The binder covers a surface of YycF, a transcriptional regulatory protein from Bacillota, where helices bearing lysine and arginine meet a short stretch of strands and two loops. One loop presents an aspartate and an asparagine, the other a tryptophan.

Target sequence: MEIKIEGLFINPYKRTVIDKNDKHIYLTAKEFDLLYFLSSHKGQVFTKEQIYENVWGYDNAPDASNLSSFIRKLRLKIEPHPDNPRYIITVWGVGYKFSEK

The starting design is a helical minibinder of 82 residues: DPDAVDEDEVEGALKLIDENEEGPNYDEDQVYMMKALIRRAKNRLKRILFYGEGASIKTIILIIKGIIKITIALIKYYLSLL

All structures and binding effects described here are predicted, not measured. The binder's second helix supplies most of the interface, its first helix lies against target Trp92, and its N-terminal loop reaches target His81 and Asn84. Each trial modifies the best design so far, and substitutions are carried forward only where stated.

## Trial 1: Arg40Glu

Binder Arg40, in the second helix, hydrogen bonds to the backbone of target Asp83 and to Asn84, against which it also rests. With glutamate here, the design scores far below the start. No reliable pose emerges, but the charge reversal probably removes hydrogen bond donors and repels target Asp83.

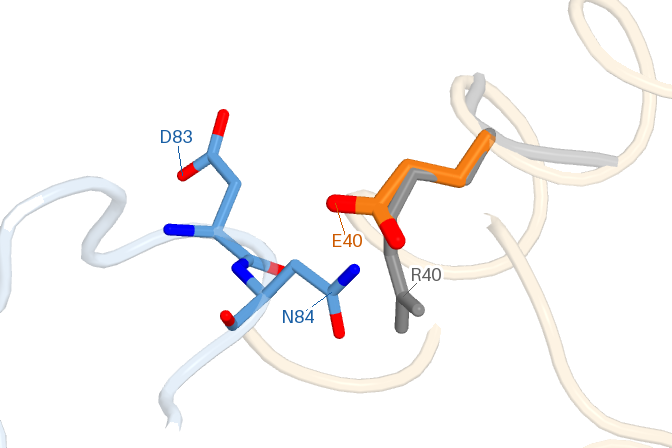
Arg40Glu overlaid on the earlier pose, with the old side chain gray, the new one orange, and target Asp83 and Asn84 blue. Each close-up shows one of several predicted models, with close polar atoms joined by dashes; the text counts only contacts that most of the models share.

## Trial 2: Asp29Tyr + Ala36Glu

In the second helix, binder Asp29 forms a salt bridge with target Arg75, hydrogen bonds to Tyr96 and touches Ser68, while binder Ala36 lies against target Asp83. The pair scores far below the start and cannot be placed with confidence. Losing the salt bridge or bringing two carboxylates together could each be responsible.

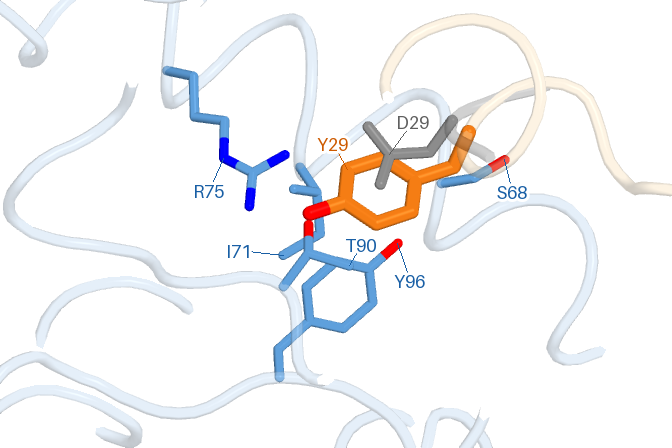
Asp29Tyr overlaid on the earlier pose, near target Ser68, Arg75 and Tyr96.

## Trial 3: Ala41Leu

Binder Ala41 belongs to the second helix but has no lasting contact with the target. The variant scores about level with the start. Leucine also stays clear of the target, which may explain the indifference, although binder Asp1 loses its backbone hydrogen bond to target Asn84.

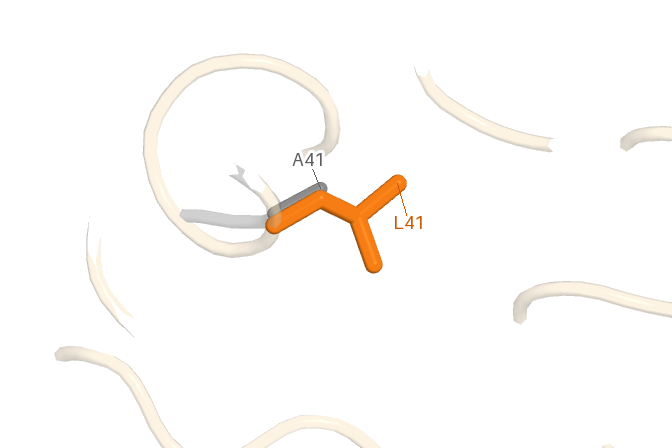
Ala41Leu, with no target residue near enough to draw.

## Trial 4: Gly12Phe + Arg40Ser

Binder Gly12, in the first helix, grazes target Trp92, and binder Arg40 engages target Asp83 and Asn84. Together the substitutions score far below the start, leaving the pose uncertain. Serine is probably too short to replace arginine's hydrogen bonds, though the bulky phenylalanine may also interfere.

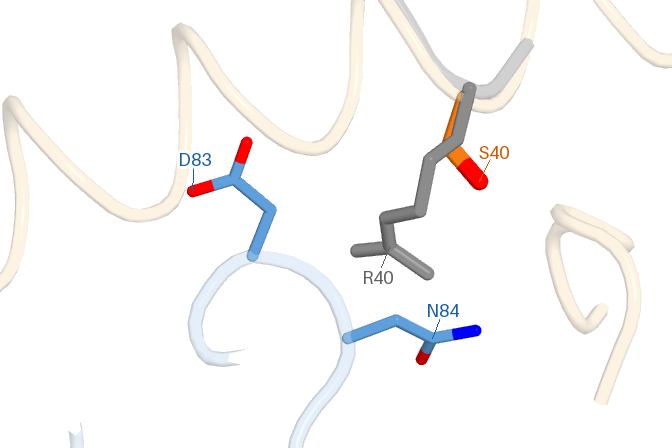
Arg40Ser overlaid on the earlier pose, beside target Asp83 and Asn84.

## Trial 5: Gln30Glu

Binder Gln30, in the second helix, makes only glancing contact with target Trp92. Glutamate scores above the start and is carried forward. It lies against Trp92 and hydrogen bonds to the backbone of target Gly93. Binder Asp29 gains a hydrogen bond to target Thr90, and binder Tyr32 settles against target Asp83, while binder Glu9 leaves the tryptophan. The carboxylate may be a better acceptor than the amide, and its charge may suit the target's basic helices.

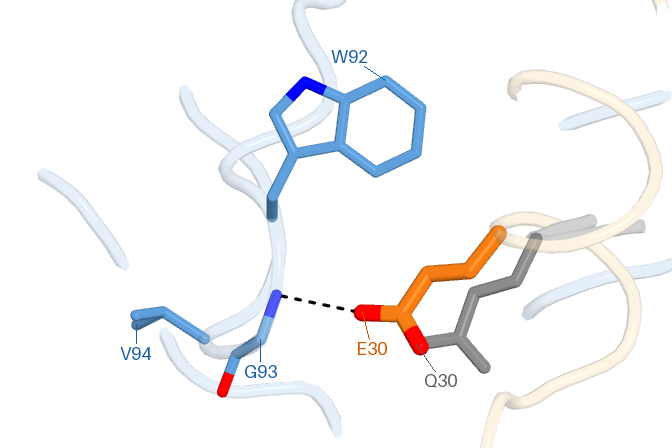
Gln30Glu beside target Trp92, Gly93 and Val94.

## Trial 6: Ala4Glu + Met33Trp

Binder Ala4, in the N-terminal loop, makes a backbone hydrogen bond to target Asn84. Binder Met33, in the second helix, rests on target Pro85 and Trp92. This variant scores far below the best design so far and yields no dependable pose. A rigid indole may not fit where methionine does, or the glutamate may be repelled by target Asp83.

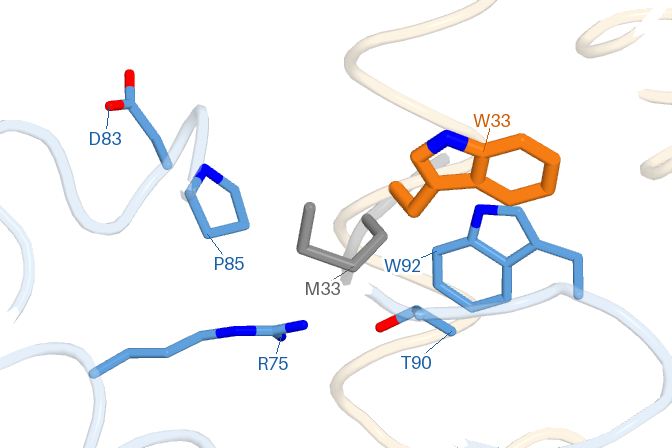
Met33Trp among target Arg75, Asp83, Pro85, Thr90 and Trp92.

## Trial 7: Met33Ile

Binder Met33, the partner of target Pro85 and Trp92, now changes alone. Isoleucine scores below the best design so far. It touches the same residues, so the contacts do not explain the drop. An unbranched, flexible chain may simply follow this surface more closely.

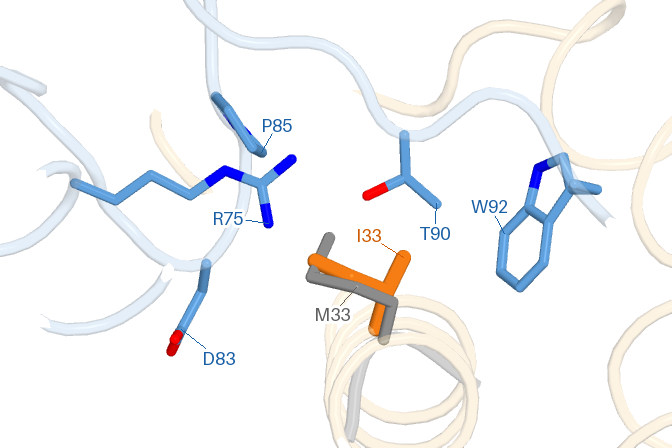
Met33Ile with target Pro85, Trp92 and their neighbours.

## Trial 8: Pro2Gln + Leu16Phe

Binder Pro2 lies against target His81, and binder Leu16, in the first helix, against target Trp92. The result is essentially a tie with the best design so far. Both contacts persist, phenylalanine also reaches target Gly93, and binder Asp27 meets target Ser68. Hydrogen bonds to target Thr90, Gly93 and Asp83 from binder Asp29, Glu30 and Tyr32 disappear, so gains and losses may cancel.

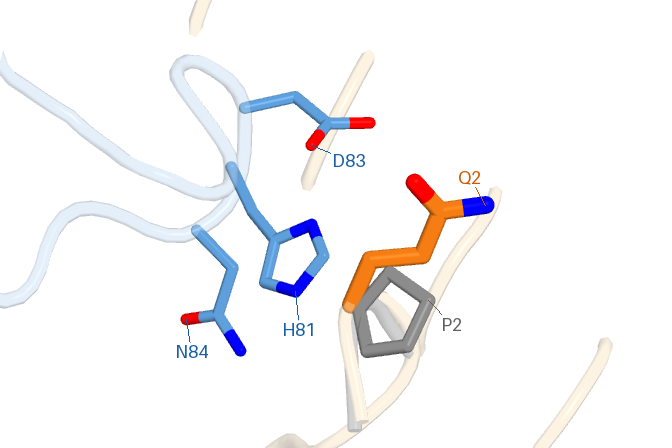
Pro2Gln near target His81, Asp83 and Asn84.

## Trial 9: Ala4Ser + Ala13Leu

Binder Ala4 has a backbone hydrogen bond to target Asn84, and binder Ala13, in the first helix, touches target Trp92. The pair scores above the best design so far, and both substitutions are kept.

Serine retains the backbone bond and adds its own hydrogen bond to Asn84, while leucine offers Trp92 a larger nonpolar surface. Binder Leu16 now reaches target Gly93, although binder Glu30 loses its bond there, and binder Asp29 gives up its bond to target Thr90 and its packing against Tyr96. Either a better anchored loop or fuller coverage of the indole could account for the gain.

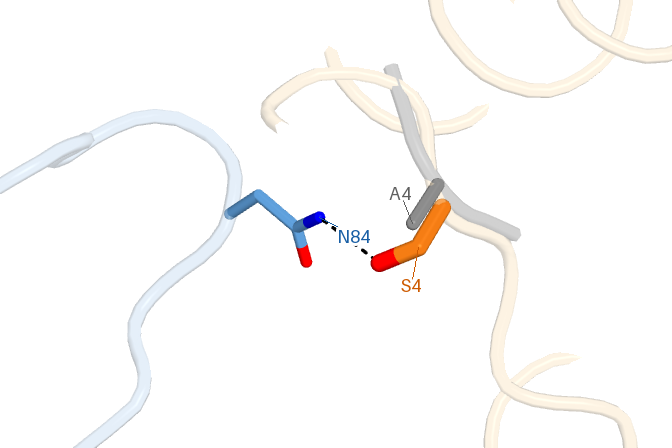
Ala4Ser beside target Asn84.

## Trial 10: Ala36His

The methyl group of binder Ala36 sits against target Asp83. With histidine in its place, the variant scores below the best design so far. The ring still touches Asp83, but binder Tyr32 loses hydrogen bonds to target Arg72 and Asp83, suggesting that the added bulk disturbs this neighbour one helical turn away.

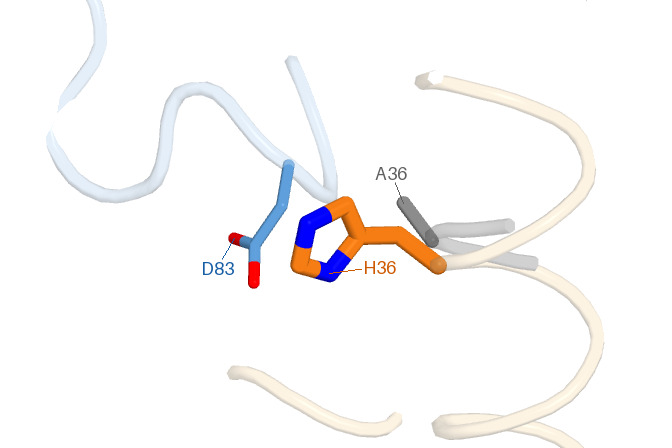
Ala36His beside target Asp83.

## Trial 11: Ser80Lys

Binder Ser80, in the third helix, has no persistent partner on the target. Lysine scores about the same as the best design so far. It finds no partner either, so its charge probably lies too far from the interface to matter.

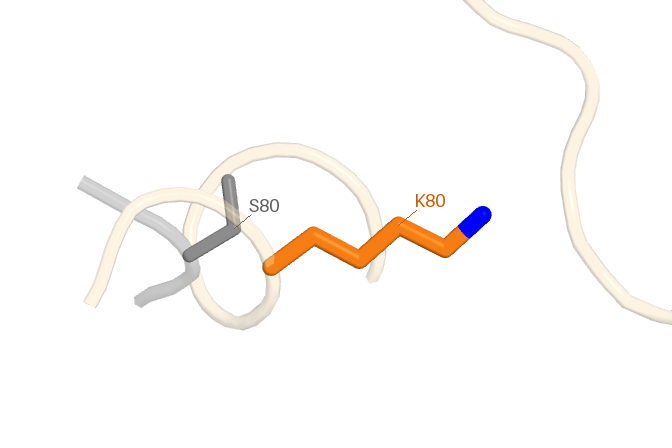
Ser80Lys, with no target residue close enough to show.

## Trial 12: Leu13Met + Ala36Ser

Binder Leu13 contacts target Trp92, and binder Ala36 contacts target Asp83. The combination scores far below the best design so far. Both contacts remain, and serine adds a hydrogen bond to the Asp83 backbone. Binder Asp29 recovers its lost interactions with target Thr90 and Tyr96, but binder Asp1 and Tyr32 lose hydrogen bonds to target Asn84 and Asp83, respectively. The fit against that loop may suffer, though this trial cannot separate the substitutions.

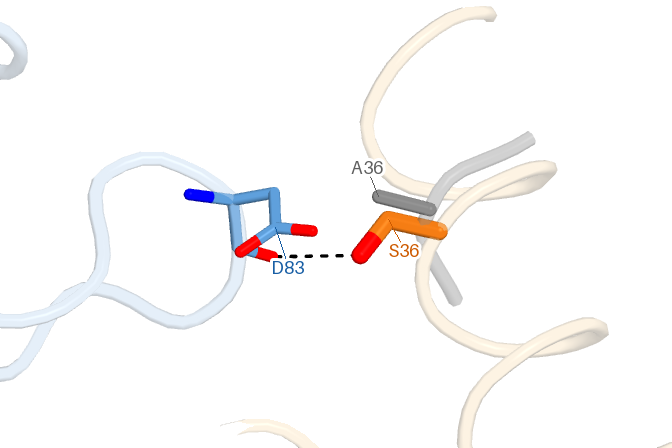
Ala36Ser beside target Asp83.

## Trial 13: Leu16Tyr

Binder Leu16 now lies across target Trp92 and Gly93. Tyrosine scores above the best design so far and is retained. Its partners are unchanged, leaving the gain unexplained by contacts alone. A side chain combining nonpolar surface with a hydroxyl may suit this meeting of indole and polar backbone.

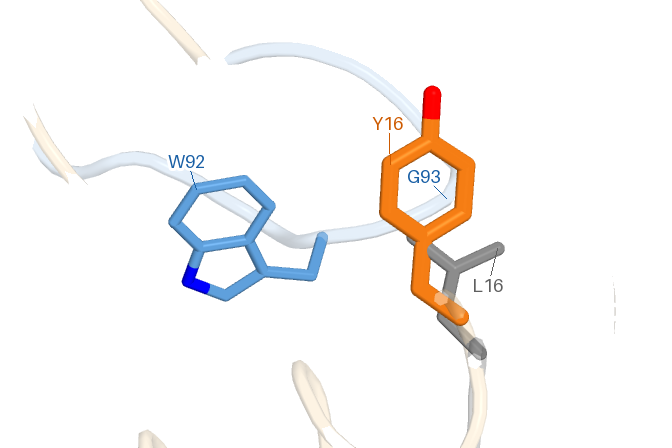
Leu16Tyr with target Trp92 and Gly93.

## Trial 14: Ala36Leu

Leucine replaces binder Ala36, which adjoins target Asp83. The design scores far below the best so far. Leucine keeps that contact, and binder Asp29 and Glu30 regain interactions with target Thr90, Tyr96 and Gly93. However, binder Glu30 loses a salt bridge to target Lys48, binder Pro2 a backbone hydrogen bond to target Asn84, and binder Asp27 its contact with target Ser68. A bulky nonpolar group against a carboxylate plausibly shifts the whole binder.

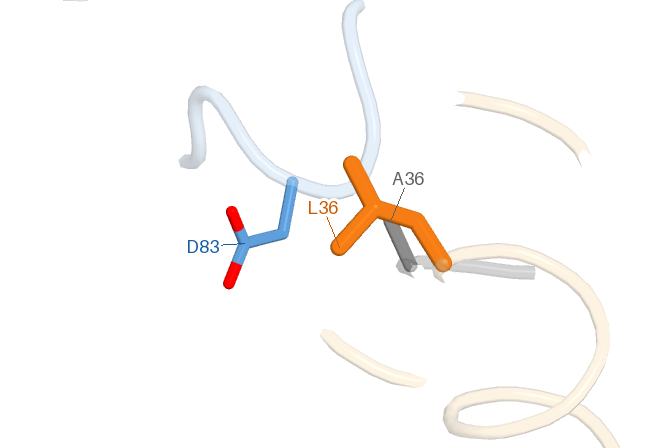
Ala36Leu beside target Asp83.

## Trial 15: Ala36Ser

Here the only change is a hydroxyl added to binder Ala36, next to target Asp83. Serine scores below the best design so far, despite keeping the contact and hydrogen bonding to the Asp83 backbone. The bond may not repay the cost of stripping water from the hydroxyl, and serine also favors helices less than alanine does.

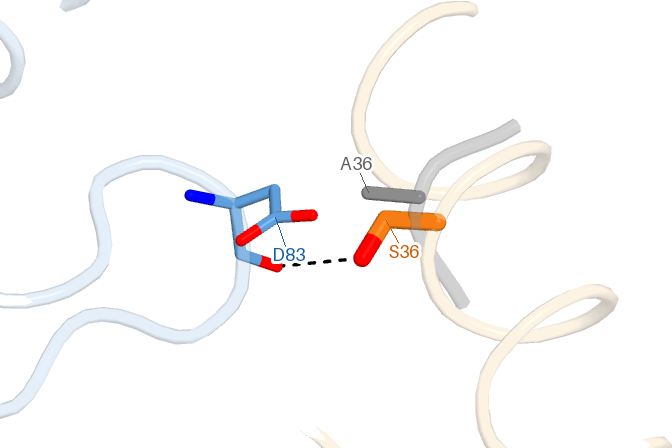
Ala36Ser next to target Asp83.

## Trial 16: Leu13Met + Ala36Ser

The pair from trial 12 returns with binder Tyr16 present, again altering residues that touch target Trp92 and Asp83. It scores far below the best design so far. Methionine stays on Trp92, and serine again bonds to the Asp83 backbone. Because serine alone costs less, methionine appears to add a penalty in this setting, perhaps by fitting the indole less well than leucine.

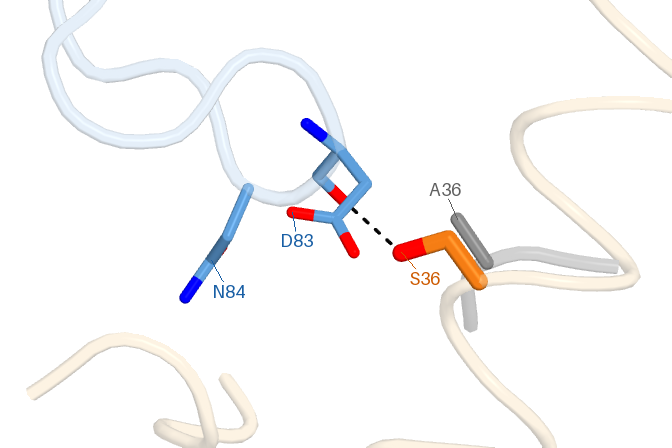
Ala36Ser with target Asp83 and Asn84.

## Trial 17: Tyr16Thr

Binder Tyr16 rests on target Trp92 and Gly93. Threonine scores roughly level with the best design so far, and tyrosine stays. The smaller residue leaves Trp92 but touches Gly93 and hydrogen bonds to its backbone, while binder Glu9 gains a hydrogen bond to target Trp92. These polar interactions may offset the lost packing.

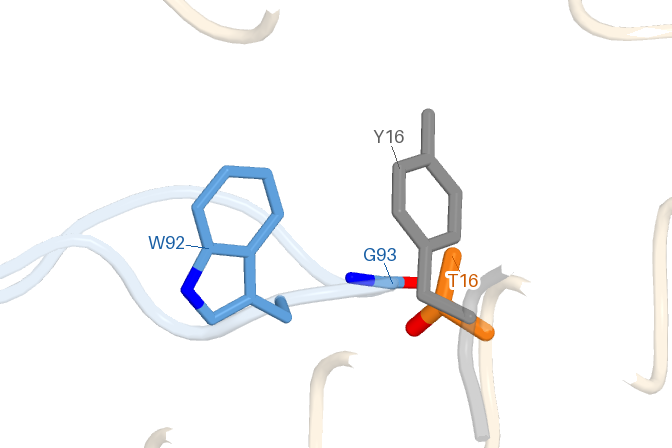
Tyr16Thr with target Trp92 and Gly93.

## The resulting interface

The best design overall carries Ala4Ser + Ala13Leu + Leu16Tyr + Gln30Glu. It scores far above the start, and its interface is predicted with confidence.

Final sequence: DPDSVDEDEVEGLLKYIDENEEGPNYDEDEVYMMKALIRRAKNRLKRILFYGEGASIKTIILIIKGIIKITIALIKYYLSLL

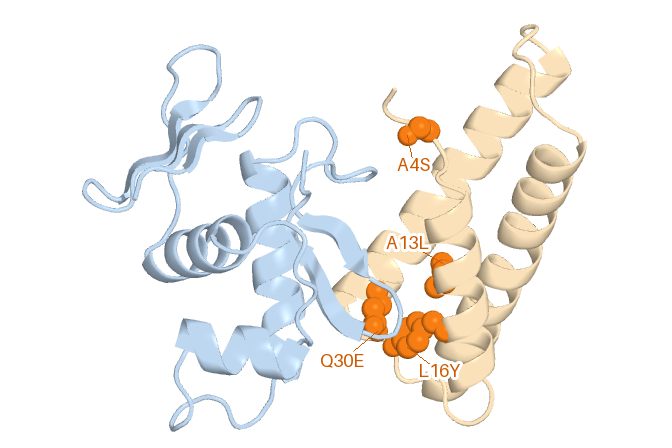
The final complex, with the target pale blue, the binder pale orange and side chains that differ from the start as orange spheres.

The predictions favor a binder that surrounds target Trp92 with nonpolar surface, here from binder Leu13, Met33 and Met34, with tyrosine or threonine at position 16 beside target Gly93. They also favor acidic residues facing the target's basic helices: binder Asp27 and Glu30 pair with target Lys48, and binder Asp29 with target Arg75. At target Asp83 and Asn84, the modelled interface relies on hydrogen bonding and positive charge, supplied by binder Ser4, Tyr32, Arg39 and Arg40, around a small alanine at position 36.

For predicted binding, the changes to avoid are an acid at binder position 40, larger or polar residues at 36, and branching at 33. Tyrosine at 29, tryptophan at 33, serine at 40 and methionine at 13 are also suspect, although each is tested only alongside another substitution.